The target is a glycoside hydrolase of family 113 from Subdoligranulum variabile, possibly a single domain of the enzyme: MGAVDVMASSGYYPVGSIGQNLDRIEQVVRRMNKPFFFAEAGCMRVQGSAQVPNDWTLQGARDDEEQNRWYQALFAALATRPWLRGAALWDWPLDAAHDSAYSFCHAPALATIRDAWQR

The starting design is a 70-residue minibinder: MKDKVLVIFINGLPLGFPFGVTEEQRKKMIERVKKKIKKNGDKLSEEQYEKIEKVLSEFFGEDVEFEIVD

Modelled complex:
Amino acid sequence: MGAVDVMASSGYYPVGSIGQNLDRIEQVVRRMNKPFFFAEAGCMRVQGSAQVPNDWTLQGARDDEEQNRWYQALFAALATRPWLRGAALWDWPLDAAHDSAYSFCHAPALATIRDAWQR
Amino acid sequence: MKDKVLVIFINGLPLGFPFGVTEEQRKKMIERVKKKIKKNGDKLSEEQYEKIEKVLSEFFGEDVEFEIVD
């Protein structure tokens, strides 16, 4: 049984501090010499959620662009950091009972994710 | 993002696609995500599997088939 080949954490970082947090993680990545990825990440379609994406209890008006801004920041971070190998996005609903504020199956975030992925 | 791994949760179940990583790295990434799966890891119905294949084909813009890795 080998050592862990890939490091991971949750990636619910605020849009305003994701770069600072990733710079701190990069120091650990360099010391360990292993790739890193976000094992769970996302942002609600709620006003203000991009500043507190991990707060699933946040209440407020629906704000699809807030989720979009967060995803734009996530994919910008992925594009500029070779050591950040990817992310697992929360969450796509198969039916209305599972559609939540975190669902990324709505415009504009869905288009942002598809466009960034195809680039 | 050819060199990146994207996994999406669908109804709380993680599904991943291998780009730019070794088979061993992909398996370990997916396994770490699977360990976060909730207690009621219910089986997906045949209808749900068909919907998942459609979502993945539409999301990635290509015809894909998938299988649940044991």
């Amino acid at each position: 049984m080998g050592a862990v080949d890939v490091m991971a954490s949750s990636g619910y970082y605020p849009v305003g501090s994701i770069g600072q947090n990733l710079d701190r993680i990069e120091q650990v990545v360099r010391r360990m010499n292993k790739p890193f990825f976000f094992a769970e990440a996302g942002c609600m379609r709620v006003q203000g959620s991009a500043q507190v994406p991990n707060d699933w209890t946040l209440q407020g008006a629906r704000d699809d662009e807030e989720q979009n801004r967060w995803y734009q920041a996530l994919f910008a971070a992925l594009a500029t950091r070779p050591w950040l190998r990817g992310a697992a996005l929360w969450d796509w609903p198969l039916d209305a009972a599972h559609d939540s504020a975190y669902s990324f199956c709505h415009a504009p975030a869905l288009a942002t994710i598809r466009d960034a992925w195809q680039r | 993002m050819k060199d990146k791994v994207l996994v999406i949760f669908i109804n709380g179940l993680p599904l991943g696609f291998p780009f730019g990583v070794t088979e061993e790295q992909r398996k370990k990434m997916i396994e770490r995500v699977k360990k976060k799966i909730k207690k009621n890891g219910d089986k997906l119905s045949e209808e749900q599997y068909e919907k998942i294949e459609k979502v993945l084909s539409e999301f990635f813009g290509e015809d894909v088939e998938f299988e649940i890795v044991d």

The site combines a strand edge with a largely hydrophobic surface. The binder's first strand pairs with the target backbone from R85 to W92, while its second helix lies across target W92, L94, L110, R114 and W117. Residues numbered above 70 always belong to the target, and all others named here to the binder. All structures, and the effects of all substitutions, are computed rather than measured.

The first variant, K51H, replaces a lysine of the second helix that only grazes target L94. The substitution is predicted to be strongly beneficial, and this variant becomes the parent sequence. H51 rests against L94 and D95, and the binder shifts so that I8 meets W92 and F17 forms a backbone hydrogen bond with W117. A compact ring may fit this target loop better than a flexible lysine, although the gain could also reflect the wider repositioning.

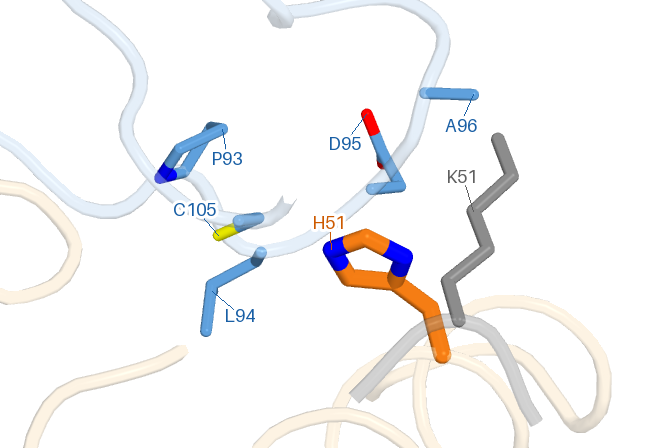
K51H beside target P93, L94, D95 and C105, with the old binder laid onto the new pose, the old side chain gray, the new one orange and target residues blue. Here and below, any dashes link polar atoms that lie close in one sampled model; some don't hold up in repeat predictions, and the text doesn't count them.

On the same helix, E58V replaces a glutamate that lies against L110 and forms a salt bridge with R114. Predicted affinity is much lower. Valine touches both residues but cannot pair with the arginine's charge, which probably accounts for the loss.

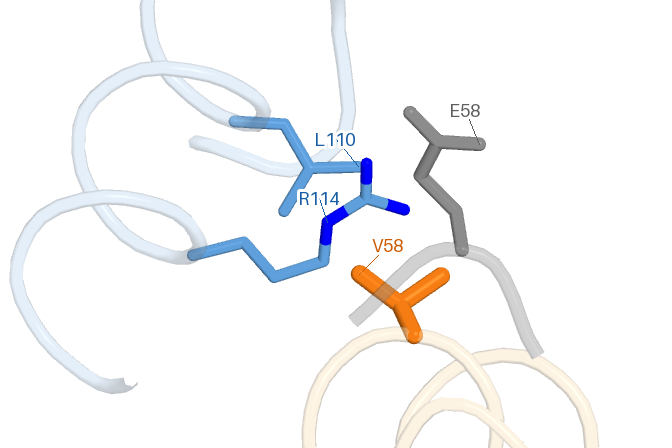
E58V with target L110 and R114.

I10A shortens a side chain of the first strand that contacts W92. The change is computed to be highly unfavorable. Alanine touches L94 instead, and its methyl group is presumably too small to cover the tryptophan ring.

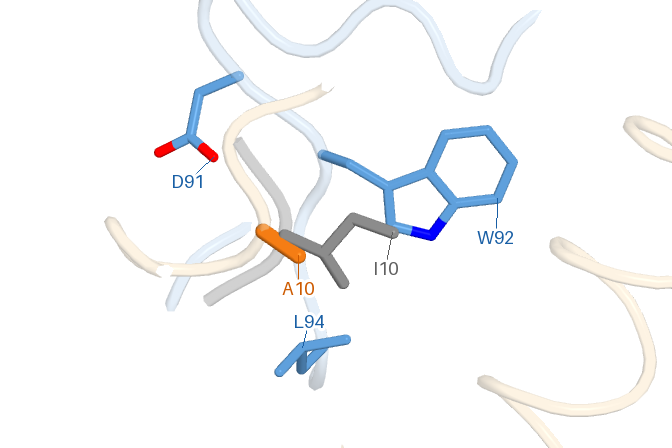
I10A with target D91, W92 and L94.

In I52M, the residue exchanged is an isoleucine of the second helix that leans on L94. Predicted binding is improved, and K51H/I52M becomes the parent sequence. Methionine has the same partner, so the contacts do not explain the gain, though an unbranched chain may adapt more easily to the leucine.

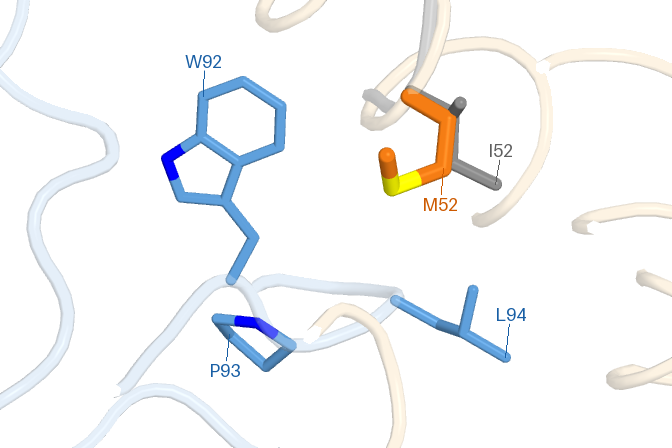
I52M with target W92, P93 and L94.

F59I removes an aromatic ring from the second helix, where F59 sits among W92, R114 and W117 and makes a backbone hydrogen bond with Q118. It is predicted to be strongly deleterious. Isoleucine scarcely reaches R114, W117 and Q118 and loses W92, suggesting that hydrophobicity without the ring's reach and shape is insufficient.

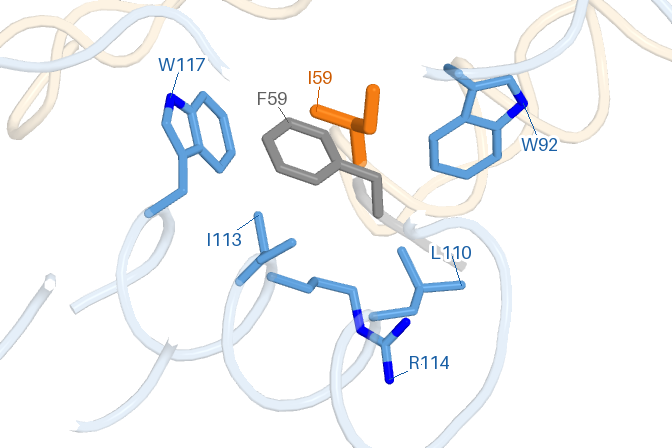
F59I among target W92, L110, I113, R114 and W117.

In the second strand, F17L alters a residue that meets W117 through both packing and a backbone hydrogen bond. Predicted binding is sharply reduced. Leucine retains both interactions, but binder V21 loses touch with W117. The phenyl ring may offer the indole a better-matched surface and help organize its neighbors.

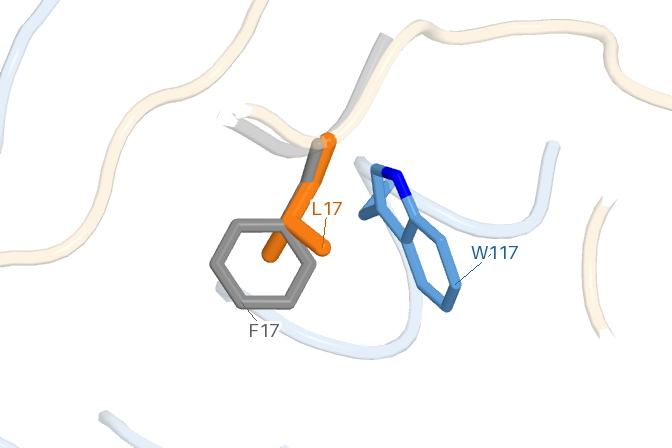
F17L with target W117.

F60L makes the same exchange in the second helix, where F60 contacts W117 and has a backbone hydrogen bond with Q118. Predicted affinity is far lower. Both interactions again survive while V21 parts from W117, so an aliphatic group appears to be a poor substitute for the ring here too.

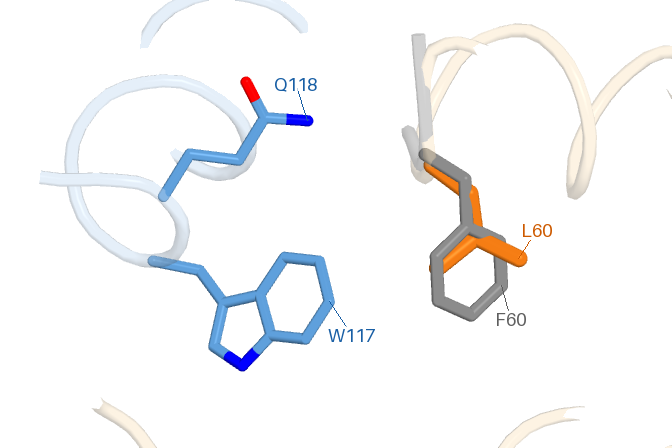
F60L with target W117 and Q118.

P14A changes a proline of the second strand that has no persistent contact with the target. The substitution is predicted to be neutral and is not carried forward. Alanine likewise finds no partner, and the proline's backbone constraint seems dispensable.

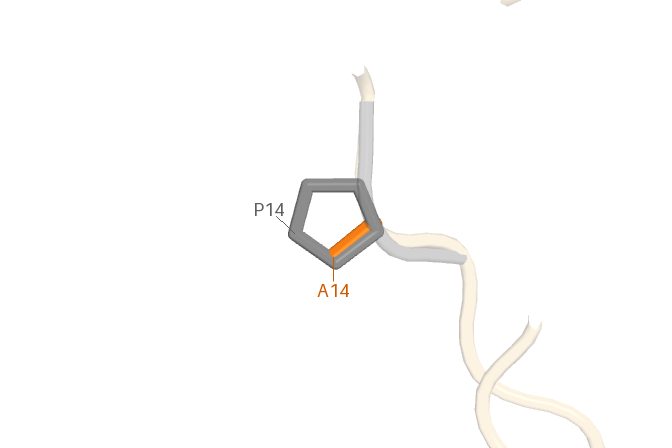
P14A, with no target residue near enough to be drawn.

Further along that strand, P18L replaces a proline whose backbone hydrogen-bonds to W117. This is computed to be very unfavorable. Leucine lies against W117, but the binder moves, and positions 17 and 18 both lose their hydrogen bonds to it. Proline may hold the backbone in the shape those bonds require.

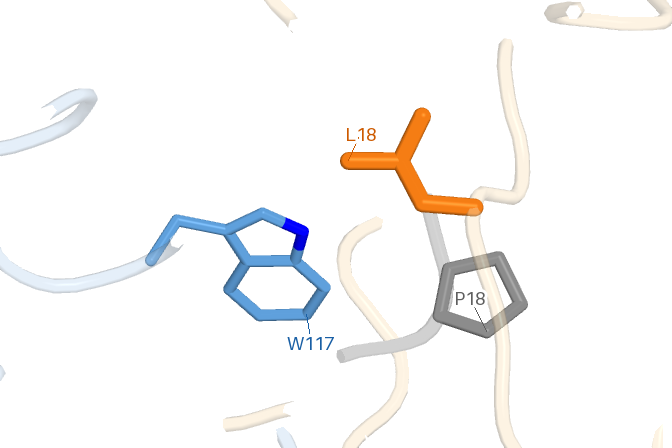
P18L with target W117.

F59Y adds a hydroxyl to the ring lodged among W92, R114 and W117. Predicted binding is greatly reduced. In a shifted pose, tyrosine touches W92 and L110 and gives up R114, W117 and the bond to Q118. Taken with F59I, this suggests a space closely matched to phenylalanine, with little room for a polar tip.

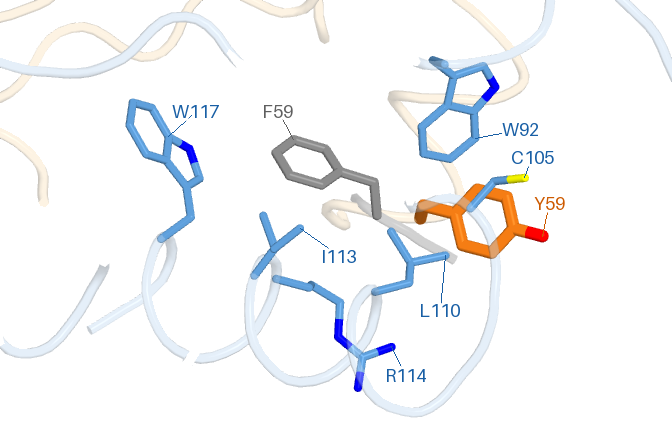
F59Y among target W92, C105, L110, I113, R114 and W117.

F60A reduces the phenylalanine beside W117 and Q118 to a methyl side chain. The variant has much lower predicted affinity. Alanine makes no lasting target contact, and binder I8 and I10 also disengage from W92. Since leucine is also disfavored, the position probably needs the full bulk or flat face of the ring.

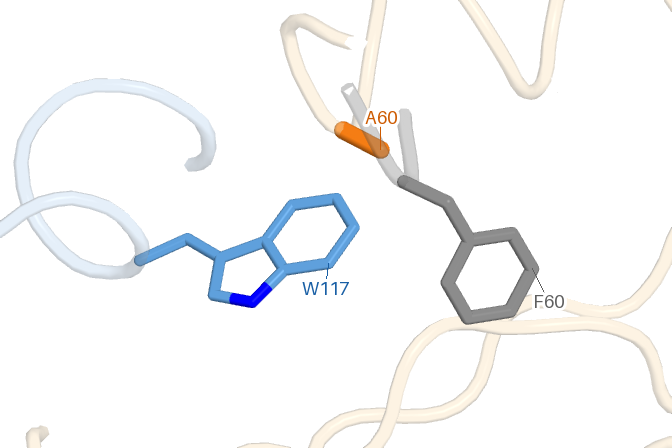
F60A near target W117, with the old binder laid onto the new pose.

R26Q removes a positive charge from the first helix, at a position with no steady target partner. It is predicted to be highly deleterious. Glutamine has no partner either, yet I8 and I10 lose W92 and F17 loses its bond to W117. Direct contacts at position 26 offer no explanation; the arginine might support the binder's own fold.

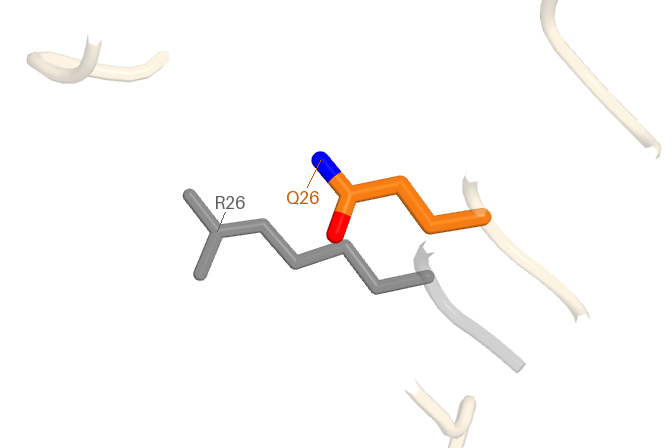
R26Q, with the old binder laid onto the new pose and no target residue close enough to draw.

F17M puts a flexible thioether in place of the second strand's ring against W117. The result is computed to be strongly unfavorable. Methionine keeps neither the packing nor the backbone hydrogen bond, and the pose changes, separating binder L6 from F75 and I8 and I10 from W92. As with F17L, a nonaromatic hydrophobe seems unable to stand in for the ring.

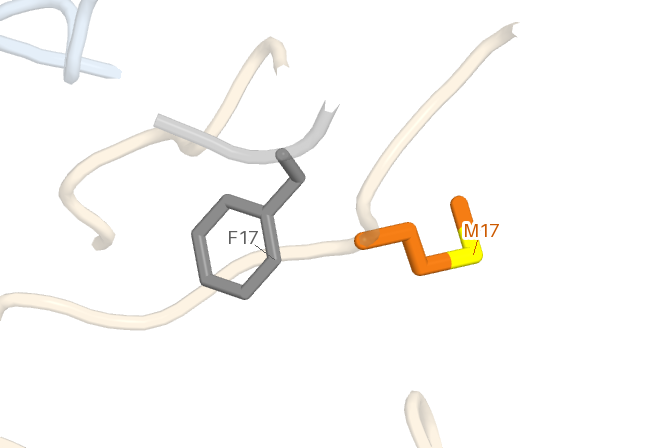
F17M, with the old binder superposed on the new pose and no target residue within drawing range.

In the adjoining loop, F19L exchanges another phenylalanine that contacts W117. Predicted binding is markedly reduced. Leucine still reaches the tryptophan, but the binder shifts and F17 and P18 lose their backbone bonds to it. The larger ring may help set the position of this whole segment.

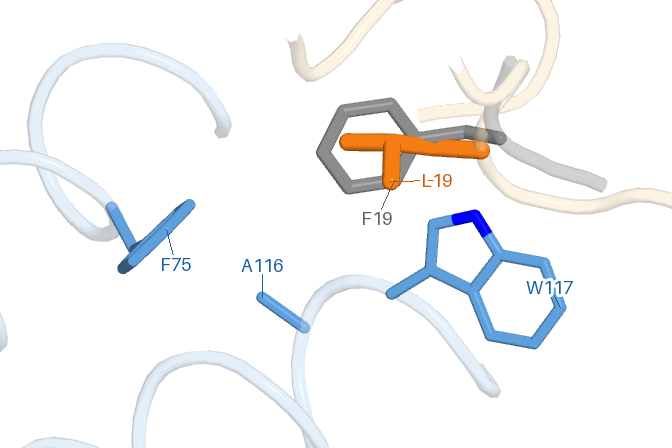
F19L with target F75, A116 and W117.

Near the binder's amino terminus, K4Q replaces a lysine that lies along R85 and hydrogen-bonds to the backbone of L78, R81 and L84. Predicted affinity is much lower. Glutamine preserves all of these except the bond to R81. An ammonium group probably suits the carbonyls clustered at this target helix end better than a neutral amide does.

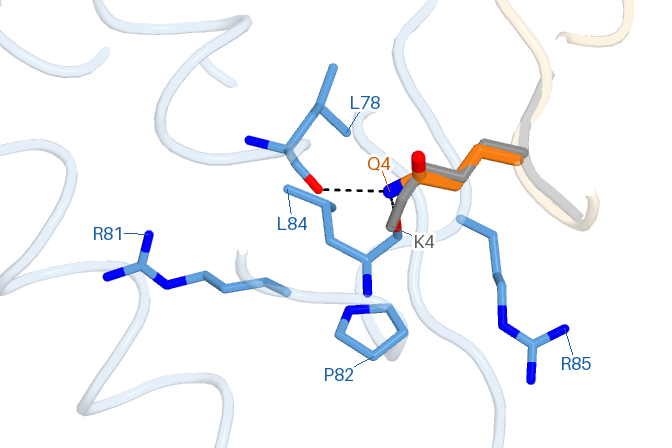
K4Q with target L78, R81, P82, L84 and R85.

E58N places a shorter, neutral amide where glutamate touches L110 and pairs with R114. The substitution is predicted to be strongly deleterious. Asparagine keeps the L110 contact and hydrogen-bonds to R114. Neither this bond nor valine's packing compensates for the salt bridge, which points to a need for charge, perhaps together with length.

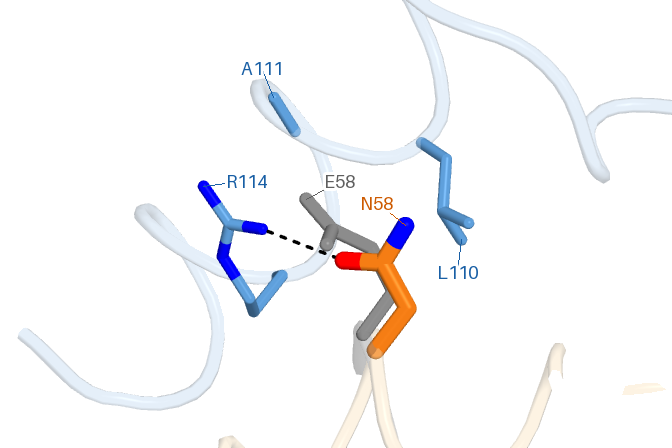
E58N with target L110, A111 and R114.

The best design is K51H/I52M, which has a confidently modelled interface and much better predicted binding than the starting design: MKDKVLVIFINGLPLGFPFGVTEEQRKKMIERVKKKIKKNGDKLSEEQYEHMEKVLSEFFGEDVEFEIVD

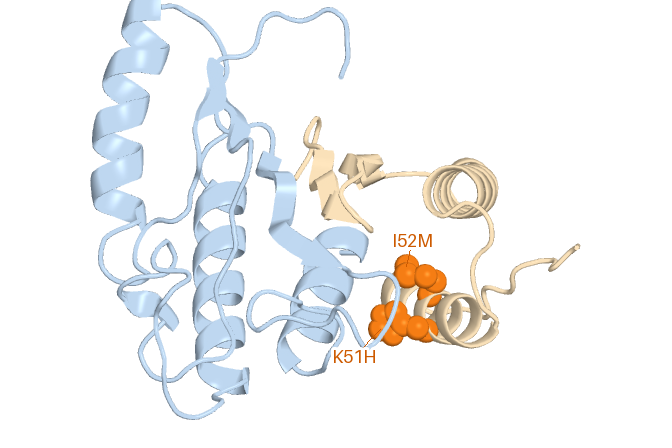
The final complex, with the target pale blue, the binder pale orange and the side chains of H51 and M52 as orange spheres.

Against this target, the predictions favor a binder that pairs a strand with the edge from R85 to W92 and covers the tryptophans W92 and W117 with closely fitting nonpolar groups. I10 supplies bulk against W92, phenylalanines at 17, 19 and 60 gather around W117 alongside P18, and F59 spans both tryptophans. At the target's L94 loop, histidine is preferred to lysine at position 51, and methionine to isoleucine at 52. Charged side chains are favored at E58, opposite R114, and at K4, among the target's backbone carbonyls.

The predictions disfavor replacing these phenylalanines with nonaromatic residues, even when a contact survives, as well as adding a hydroxyl at 59, shortening I10, exchanging P18 for leucine or neutralizing K4 or E58. Positions outside the interface also call for care: alanine is tolerated at 14, but arginine is strongly preferred to glutamine at 26.